User: The target is a DUF1918 domain-containing protein from Actinomycetota, possibly just one domain of it.

Target sequence: MEIGTRVEVRNNFDHEWARGFEVIEVDMVSEEPAYRVKRTADGRPLPVWFTEDSIREERRGRGMWWV

Starting nanobody, numbered sequentially along the chain: QVQLQESGGGLVQAGGSLRLSCAVSGILVINSDMYWYRQAPGKQRELVAIIFPGGLILYADSAKGRFTISRDNTKNTVYLQMDNLKPEDTAVYYCNAYHRLIDYWGQGTQVTVSS

The predicted pose of the binder on its target:
Amino acid sequence: MEIGTRVEVRNNFDHEWARGFEVIEVDMVSEEPAYRVKRTADGRPLPVWFTEDSIREERRGRGMWWV
Amino acid sequence: QVQLQESGGGLVQAGGSLRLSCAVSGILVINSDMYWYRQAPGKQRELVAIIFPGGLILYADSAKGRFTISRDNTKNTVYLQMDNLKPEDTAVYYCNAYHRLIDYWGQGTQVTVSS
């Protein structure tokens, strides 16, 4: 996933996906990629790194296209 | 005016537990992004945990499995339960609220974990 990708994220304990984030930083130094995101509604960067298990691409306009 | 007051810090032996509290006035914790950060001497301040208004909770890797963030909306208070404490958890712990584009900070509470 690249900088600017719209994503969903989840926490460790209920595993529910939360929408409304965008990738702002990718770290490839470790064994797997880690990502930082911002909340799109207000641009607030989250001070947490997400591994691939905790982040996925959000499909743009999917629900609107089916109406 | 907005105030954040941390409490519950102290000296504890390794393997012990502490519960930190952040009492908030001037804003509602249910309507704010609520954070715990910590800073050890000579180190940069690091995230510990977040609870968002909608109930999403996120932890830094150093806190996963040992620390639990929670809130009591009737007392307008956020908590950090810290279990299985280690000497490397020694730091000043800070409560931070982000509300309507403004960051508010408490003064911090010292946690010291002895071996």

Reply: All structures here are computed, and so is every verdict on whether a swap strengthens, weakens or maintains binding.

User: What happens with Leu101 to Phe, in the binder's CDR3?

Reply: The swap is predicted to be neutral. Leu101 only grazes the target's Asp42, while the larger Phe ring rests against it, and binder Leu56 picks up target Phe21. The added contact brings no clear benefit, so the starting design remains the current lead.

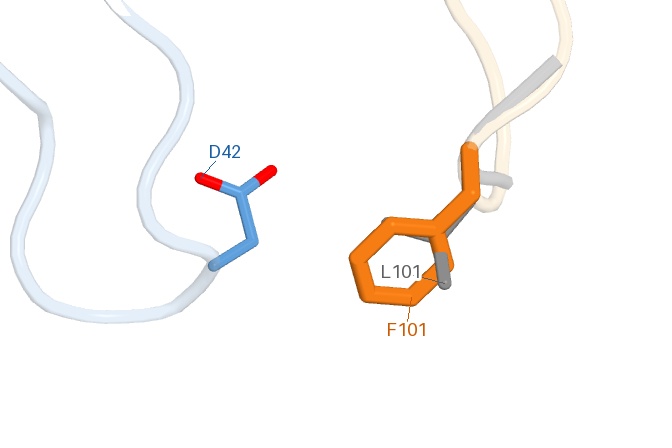
Leu101 to Phe beside target Asp42, with the old side chain in gray, the new one in orange and target residues in blue. Throughout, dashed lines are the polar contacts of just the one model drawn; the description keeps to bonds found in a majority of the models.

User: How about Leu58 to His in CDR2, together with Tyr98 to Glu in CDR3?

Reply: This variant ranks lower. In the current lead, Leu58 lies against target Asn11 and Phe50, and Tyr98 against target Arg44. Both swaps make those positions more polar, but the variant has no reliable modelled placement, so its contacts are unknown and neither swap can be singled out.

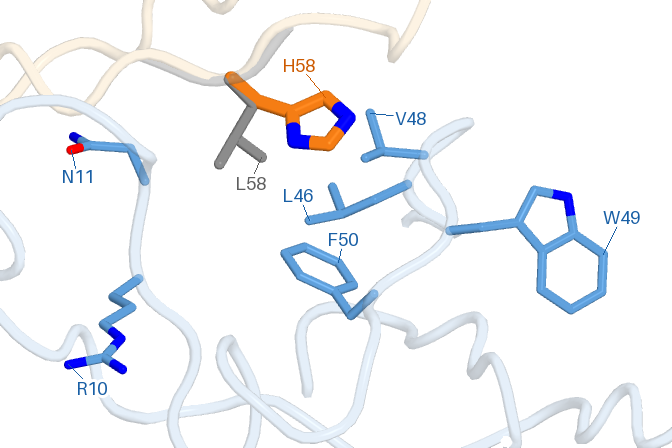
Leu58 to His, overlaid on the earlier design's pose, with target Arg10, Asn11, Leu46, Val48, Trp49 and Phe50.

User: And Ile50 to Pro in CDR2, with Tyr98 to Ile?

Reply: The pair is predicted to destabilize the complex. Ile50 normally makes a hydrophobic contact with target Pro47. Proline could distort the binder's backbone there, and Ile98 lacks the flat ring that Tyr offers to Arg44. Either could contribute, but the prediction settles on no convincing arrangement that would show it.

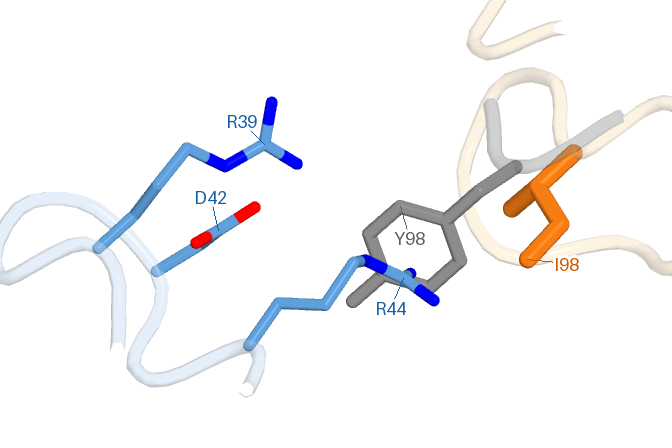
Tyr98 to Ile, with target Arg39, Asp42 and Arg44.

User: What about Tyr35 to Asp in CDR1, plus Tyr98 to Phe?

Reply: The variant is predicted to be deleterious. Tyr35 hydrogen-bonds to target Arg44 and leans on Pro47. Asp is much shorter and puts a charge near that nonpolar proline, while Phe98 keeps the ring and drops only the hydroxyl. The new pose is too uncertain to reveal which change matters.

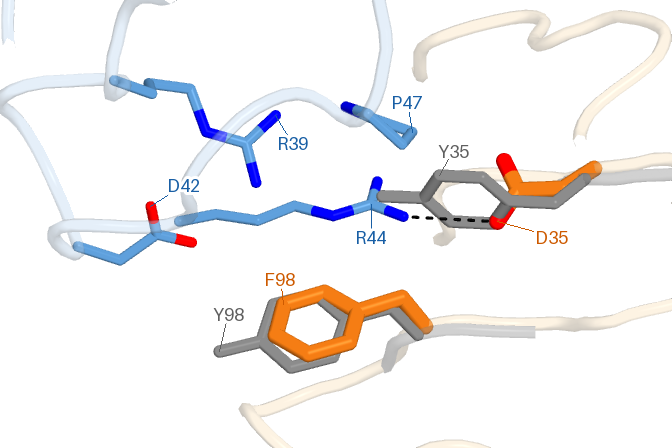
Tyr98 to Phe and Tyr35 to Asp, with target Arg39, Asp42, Arg44 and Pro47.

User: What does Leu58 to His do by itself?

Reply: It ranks lower, again without a dependable pose. This swap alone is therefore enough to set the design back. Leucine's contact with target Phe50 is hydrophobic, and a polar, differently shaped imidazole is probably a poor substitute.

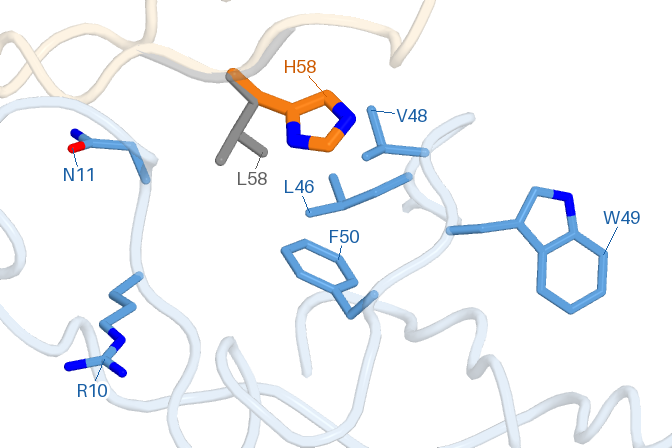
Leu58 to His, superimposed on the earlier design's pose, with target Arg10, Asn11, Leu46, Val48, Trp49 and Phe50.

User: Suppose Asp33 to Gln in CDR1 is combined with Leu58 to Val.

Reply: That is predicted to destabilize the complex. Asp33 forms a salt bridge with target Arg39, which uncharged Gln cannot reproduce. Val remains hydrophobic but may be too short to reach Asn11 and Phe50. Both explanations are tentative, since the swaps come together and the binder's position is unresolved.

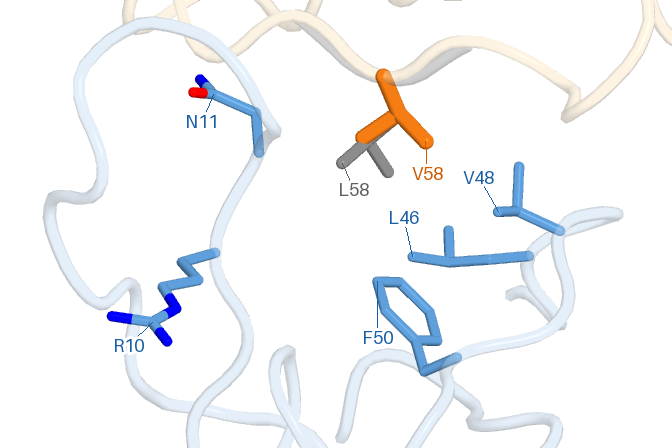
Leu58 to Val, overlaid on the earlier design's pose, with target Arg10, Asn11, Leu46, Val48 and Phe50.

User: How do Phe52 to Leu and Tyr59 to Lys fare, both in CDR2?

Reply: The modelled interface improves greatly, and this variant becomes the current lead. Phe52 sits against target Leu46, whereas the smaller Leu only brushes Phe21, Arg39 and Leu46. Tyr59 has no consistent contact, but Lys59 makes a backbone hydrogen bond with target Asn12. Nearby, binder Leu56 gains contacts with Val9 and Phe21, and binder Ile57 forms a backbone-to-backbone hydrogen bond with Asn12. A smaller residue at 52 may let CDR2 settle closer to the target, though the credit belongs to the pair.

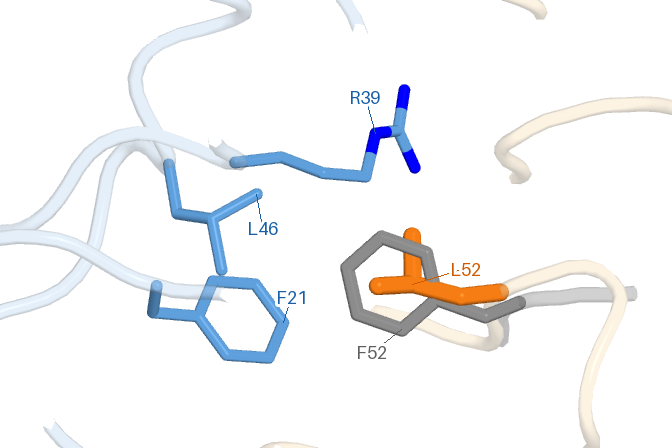
Phe52 to Leu, with target Phe21, Arg39 and Leu46.

User: From there, what about Leu52 to Ile?

Reply: It ranks far lower, and no trustworthy pose emerges. Leucine's light contacts with target Phe21, Arg39 and Leu46 do not explain so large an effect. Ile is the same size but branches closer to the backbone, so shape may be what counts here.

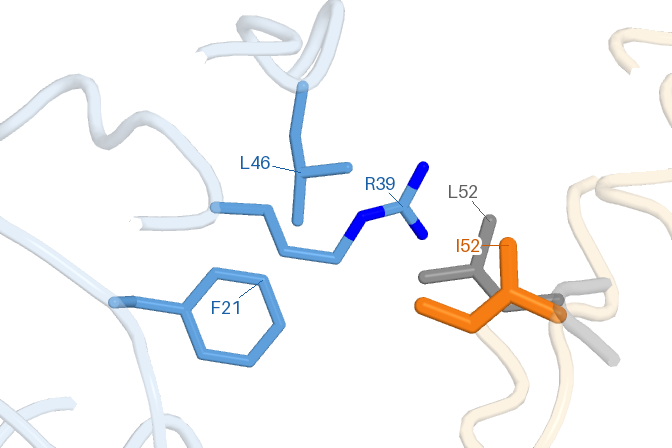
Leu52 to Ile, with target Phe21, Arg39 and Leu46.

User: And Asp33 to Glu with Tyr98 to Asn?

Reply: This is predicted to be strongly deleterious. Glu keeps the charge that pairs Asp33 with target Arg39 but carries it farther out, and Asn removes the broad ring lying against Arg44. With the docking uncertain, the loss could come from either swap or both.

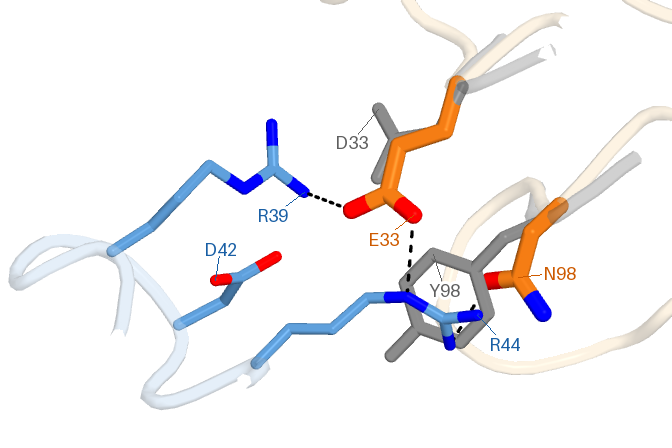
Asp33 to Glu and Tyr98 to Asn, with target Arg39, Asp42 and Arg44.

User: What comes of Leu58 to Ser, along with Asp103 to Glu in CDR3?

Reply: The variant ranks much lower and cannot be placed reliably. Ser is small and polar, so it is unlikely to replace leucine's contact with target Phe50, which would fit the earlier results at 58. However, lengthening Asp103 might also upset its salt bridge with target Arg44.

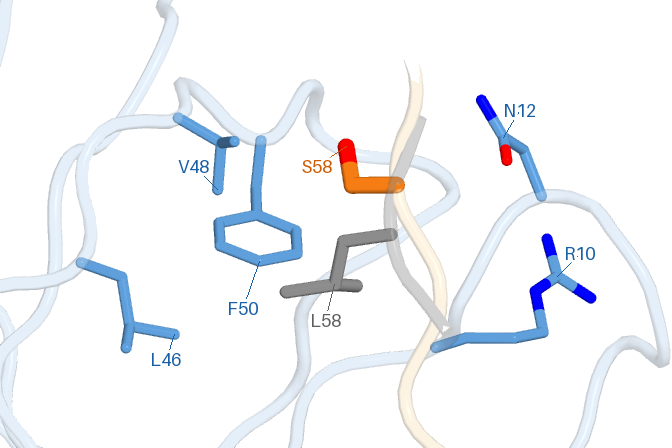
Leu58 to Ser, with target Arg10, Asn12, Leu46, Val48 and Phe50.

User: What is the effect of Gly55 to Tyr, in CDR2?

Reply: It is predicted to stabilize the complex, and it joins the current lead. Gly55 offers a backbone hydrogen bond to target Asn11. Tyr keeps that bond and lays its ring against target Phe13, while binder Leu52 makes firmer contact with Leu46. Some contacts disappear: binder Leu47 with Val48, Leu56 with Val9, and the Lys59 backbone bond to Asn12. The new aromatic contact plausibly outweighs those losses.

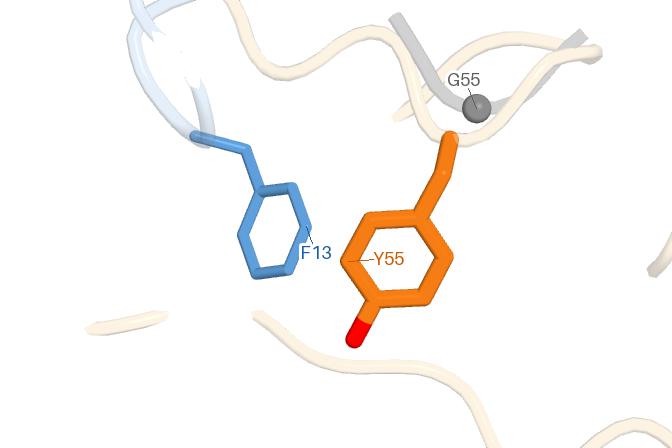
Gly55 to Tyr, with target Phe13.

User: What about Tyr98 to Glu alone?

Reply: The modelled interface deteriorates sharply. Glu still lies against target Arg44, as Tyr does, and even adds a salt bridge to it, so the contacts do not account for the drop. Perhaps the ring's broad face suits the arginine better than another charge does, especially since pulling a carboxylate out of water is costly. Tyr98 stays.

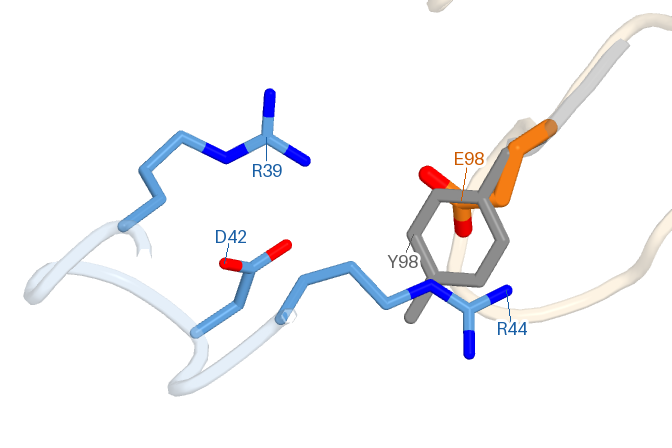
Tyr98 to Glu, with target Arg39, Asp42 and Arg44.

User: How does the design respond to Leu28 to Ala and Tyr35 to Val, both in CDR1?

Reply: The pair is predicted to be beneficial, and both swaps are carried forward. Position 28 has no lasting target contact before or after. Val35 has none either, giving up tyrosine's hydrogen bond to Arg44 and its contact with Pro47, while the framework residue Leu47 regains target Val48. Removing bulk may let the surfaces fit more comfortably, but the contacts explain little, and neither swap is tested alone.

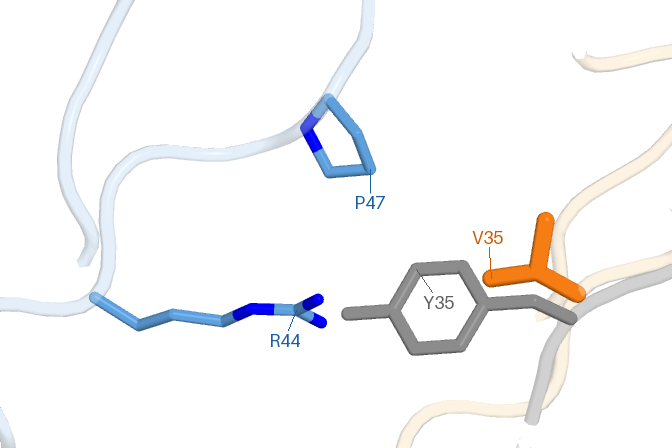
Tyr35 to Val, with target Arg44 and Pro47.

User: And Asp33 to Trp with Tyr55 to Leu?

Reply: That combination is predicted to destabilize the complex severely. In the current lead, Asp33 forms salt bridges with both target Arg39 and Arg44, which bulky, neutral Trp cannot do. Leu55 meanwhile lacks the ring that meets Phe13. Both are plausible causes, and the prediction yields no credible pose to distinguish them.

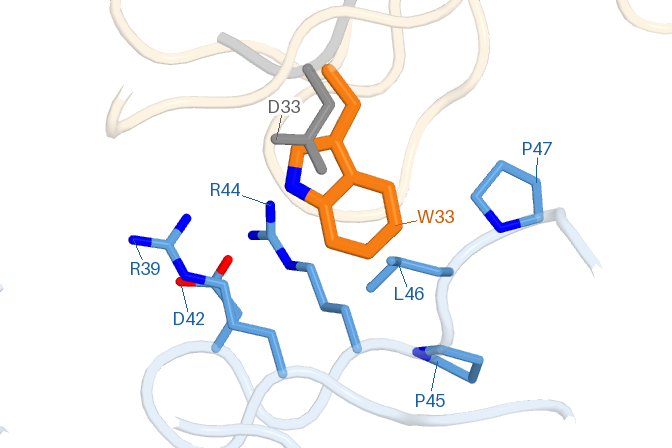
Asp33 to Trp, with target Arg39, Asp42, Arg44, Pro45, Leu46 and Pro47.

User: What if Leu52 to Phe and Lys59 to Tyr restore the starting residues there?

Reply: The variant ranks far lower. Phe52 touches target Leu46 just as Leu does, and Tyr59 makes no steady contact where Lys skims target Asn12, Val48 and Asp53. The larger changes are elsewhere: binder Tyr55 loses its backbone bond to Asn11 and its contact with Phe13, meeting Glu16 instead, and Leu47 loses Val48. This suggests that Leu52, Lys59 or both help position CDR2 as a whole.

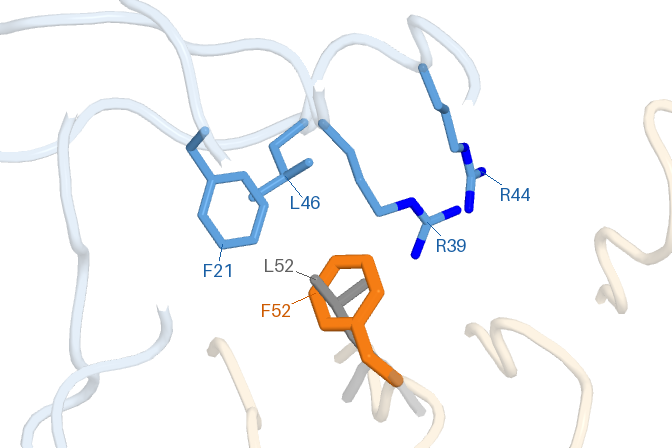
Leu52 to Phe, with target Phe21, Arg39, Arg44 and Leu46.

User: What does Pro53 to Lys do, in CDR2?

Reply: It is predicted to be deleterious. Pro53 makes only glancing contact with target Arg39, and Lys brings a positive charge close to that arginine. Repulsion is a likely cause, and losing proline's rigidity may add to it. Binder Leu52 gains a contact with Phe21, but the current lead stays unchanged.

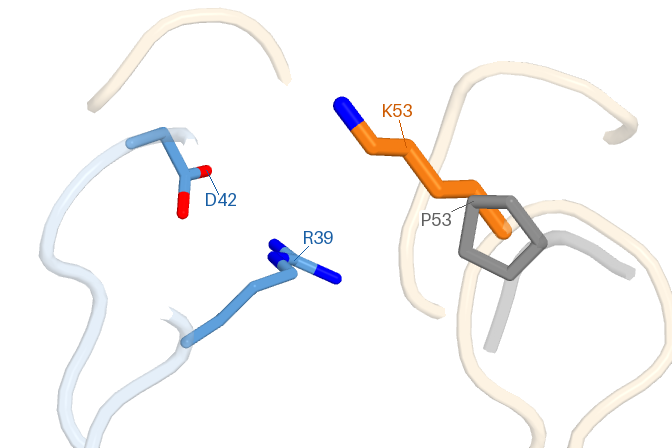
Pro53 to Lys, with target Arg39 and Asp42.

User: Which design comes out best overall?

Reply: The one carrying Leu28 to Ala, Tyr35 to Val, Phe52 to Leu, Gly55 to Tyr and Tyr59 to Lys. It ranks far higher than the start, and its interface is predicted with confidence.

Final sequence: QVQLQESGGGLVQAGGSLRLSCAVSGIAVINSDMVWYRQAPGKQRELVAIILPGYLILKADSAKGRFTISRDNTKNTVYLQMDNLKPEDTAVYYCNAYHRLIDYWGQGTQVTVSS

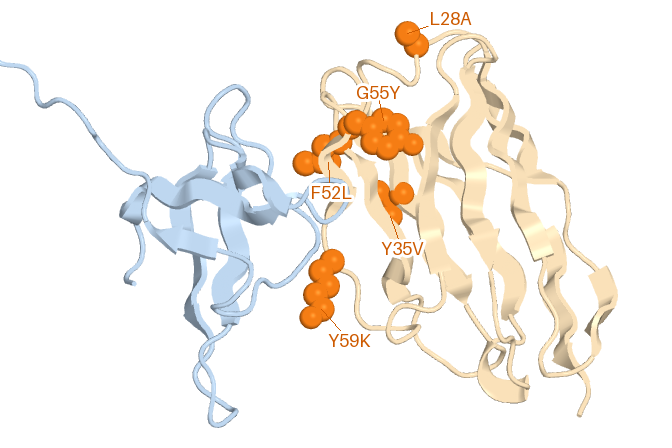
The whole final complex, with the target in pale blue, the binder in pale orange and the side chains that differ from the start as orange spheres.

User: So what does this target want from a binder?

Reply: The predictions favor a largely hydrophobic CDR2, anchored by backbone hydrogen bonds from binder Tyr55 and Ile57 to the target's Asn11 and Asn12 region. An aromatic ring at 55 meets target Phe13, which Ile57 also touches. Leu56 covers Asn11, Ala18 and Phe21, and Leu58 covers Val48 and Phe50. Binder Leu47, Ile50 and Leu52 supply nonpolar contacts along target Leu46, Pro47 and Val48. Leu52 is favored together with Lys59, and the smaller Val35 together with Ala28.

At the target's arginines, the predictions favor Asp33 bridging Arg39 and Arg44, with the ring of Tyr98 against Arg44. Every variant that replaces Asp33 ranks lower, although each also carries another swap.

The clearest things to avoid, each predicted to be deleterious alone, are Ile at 52, Lys at 53 beside Arg39, His at 58 and Glu at 98, even though that Glu offers a salt bridge.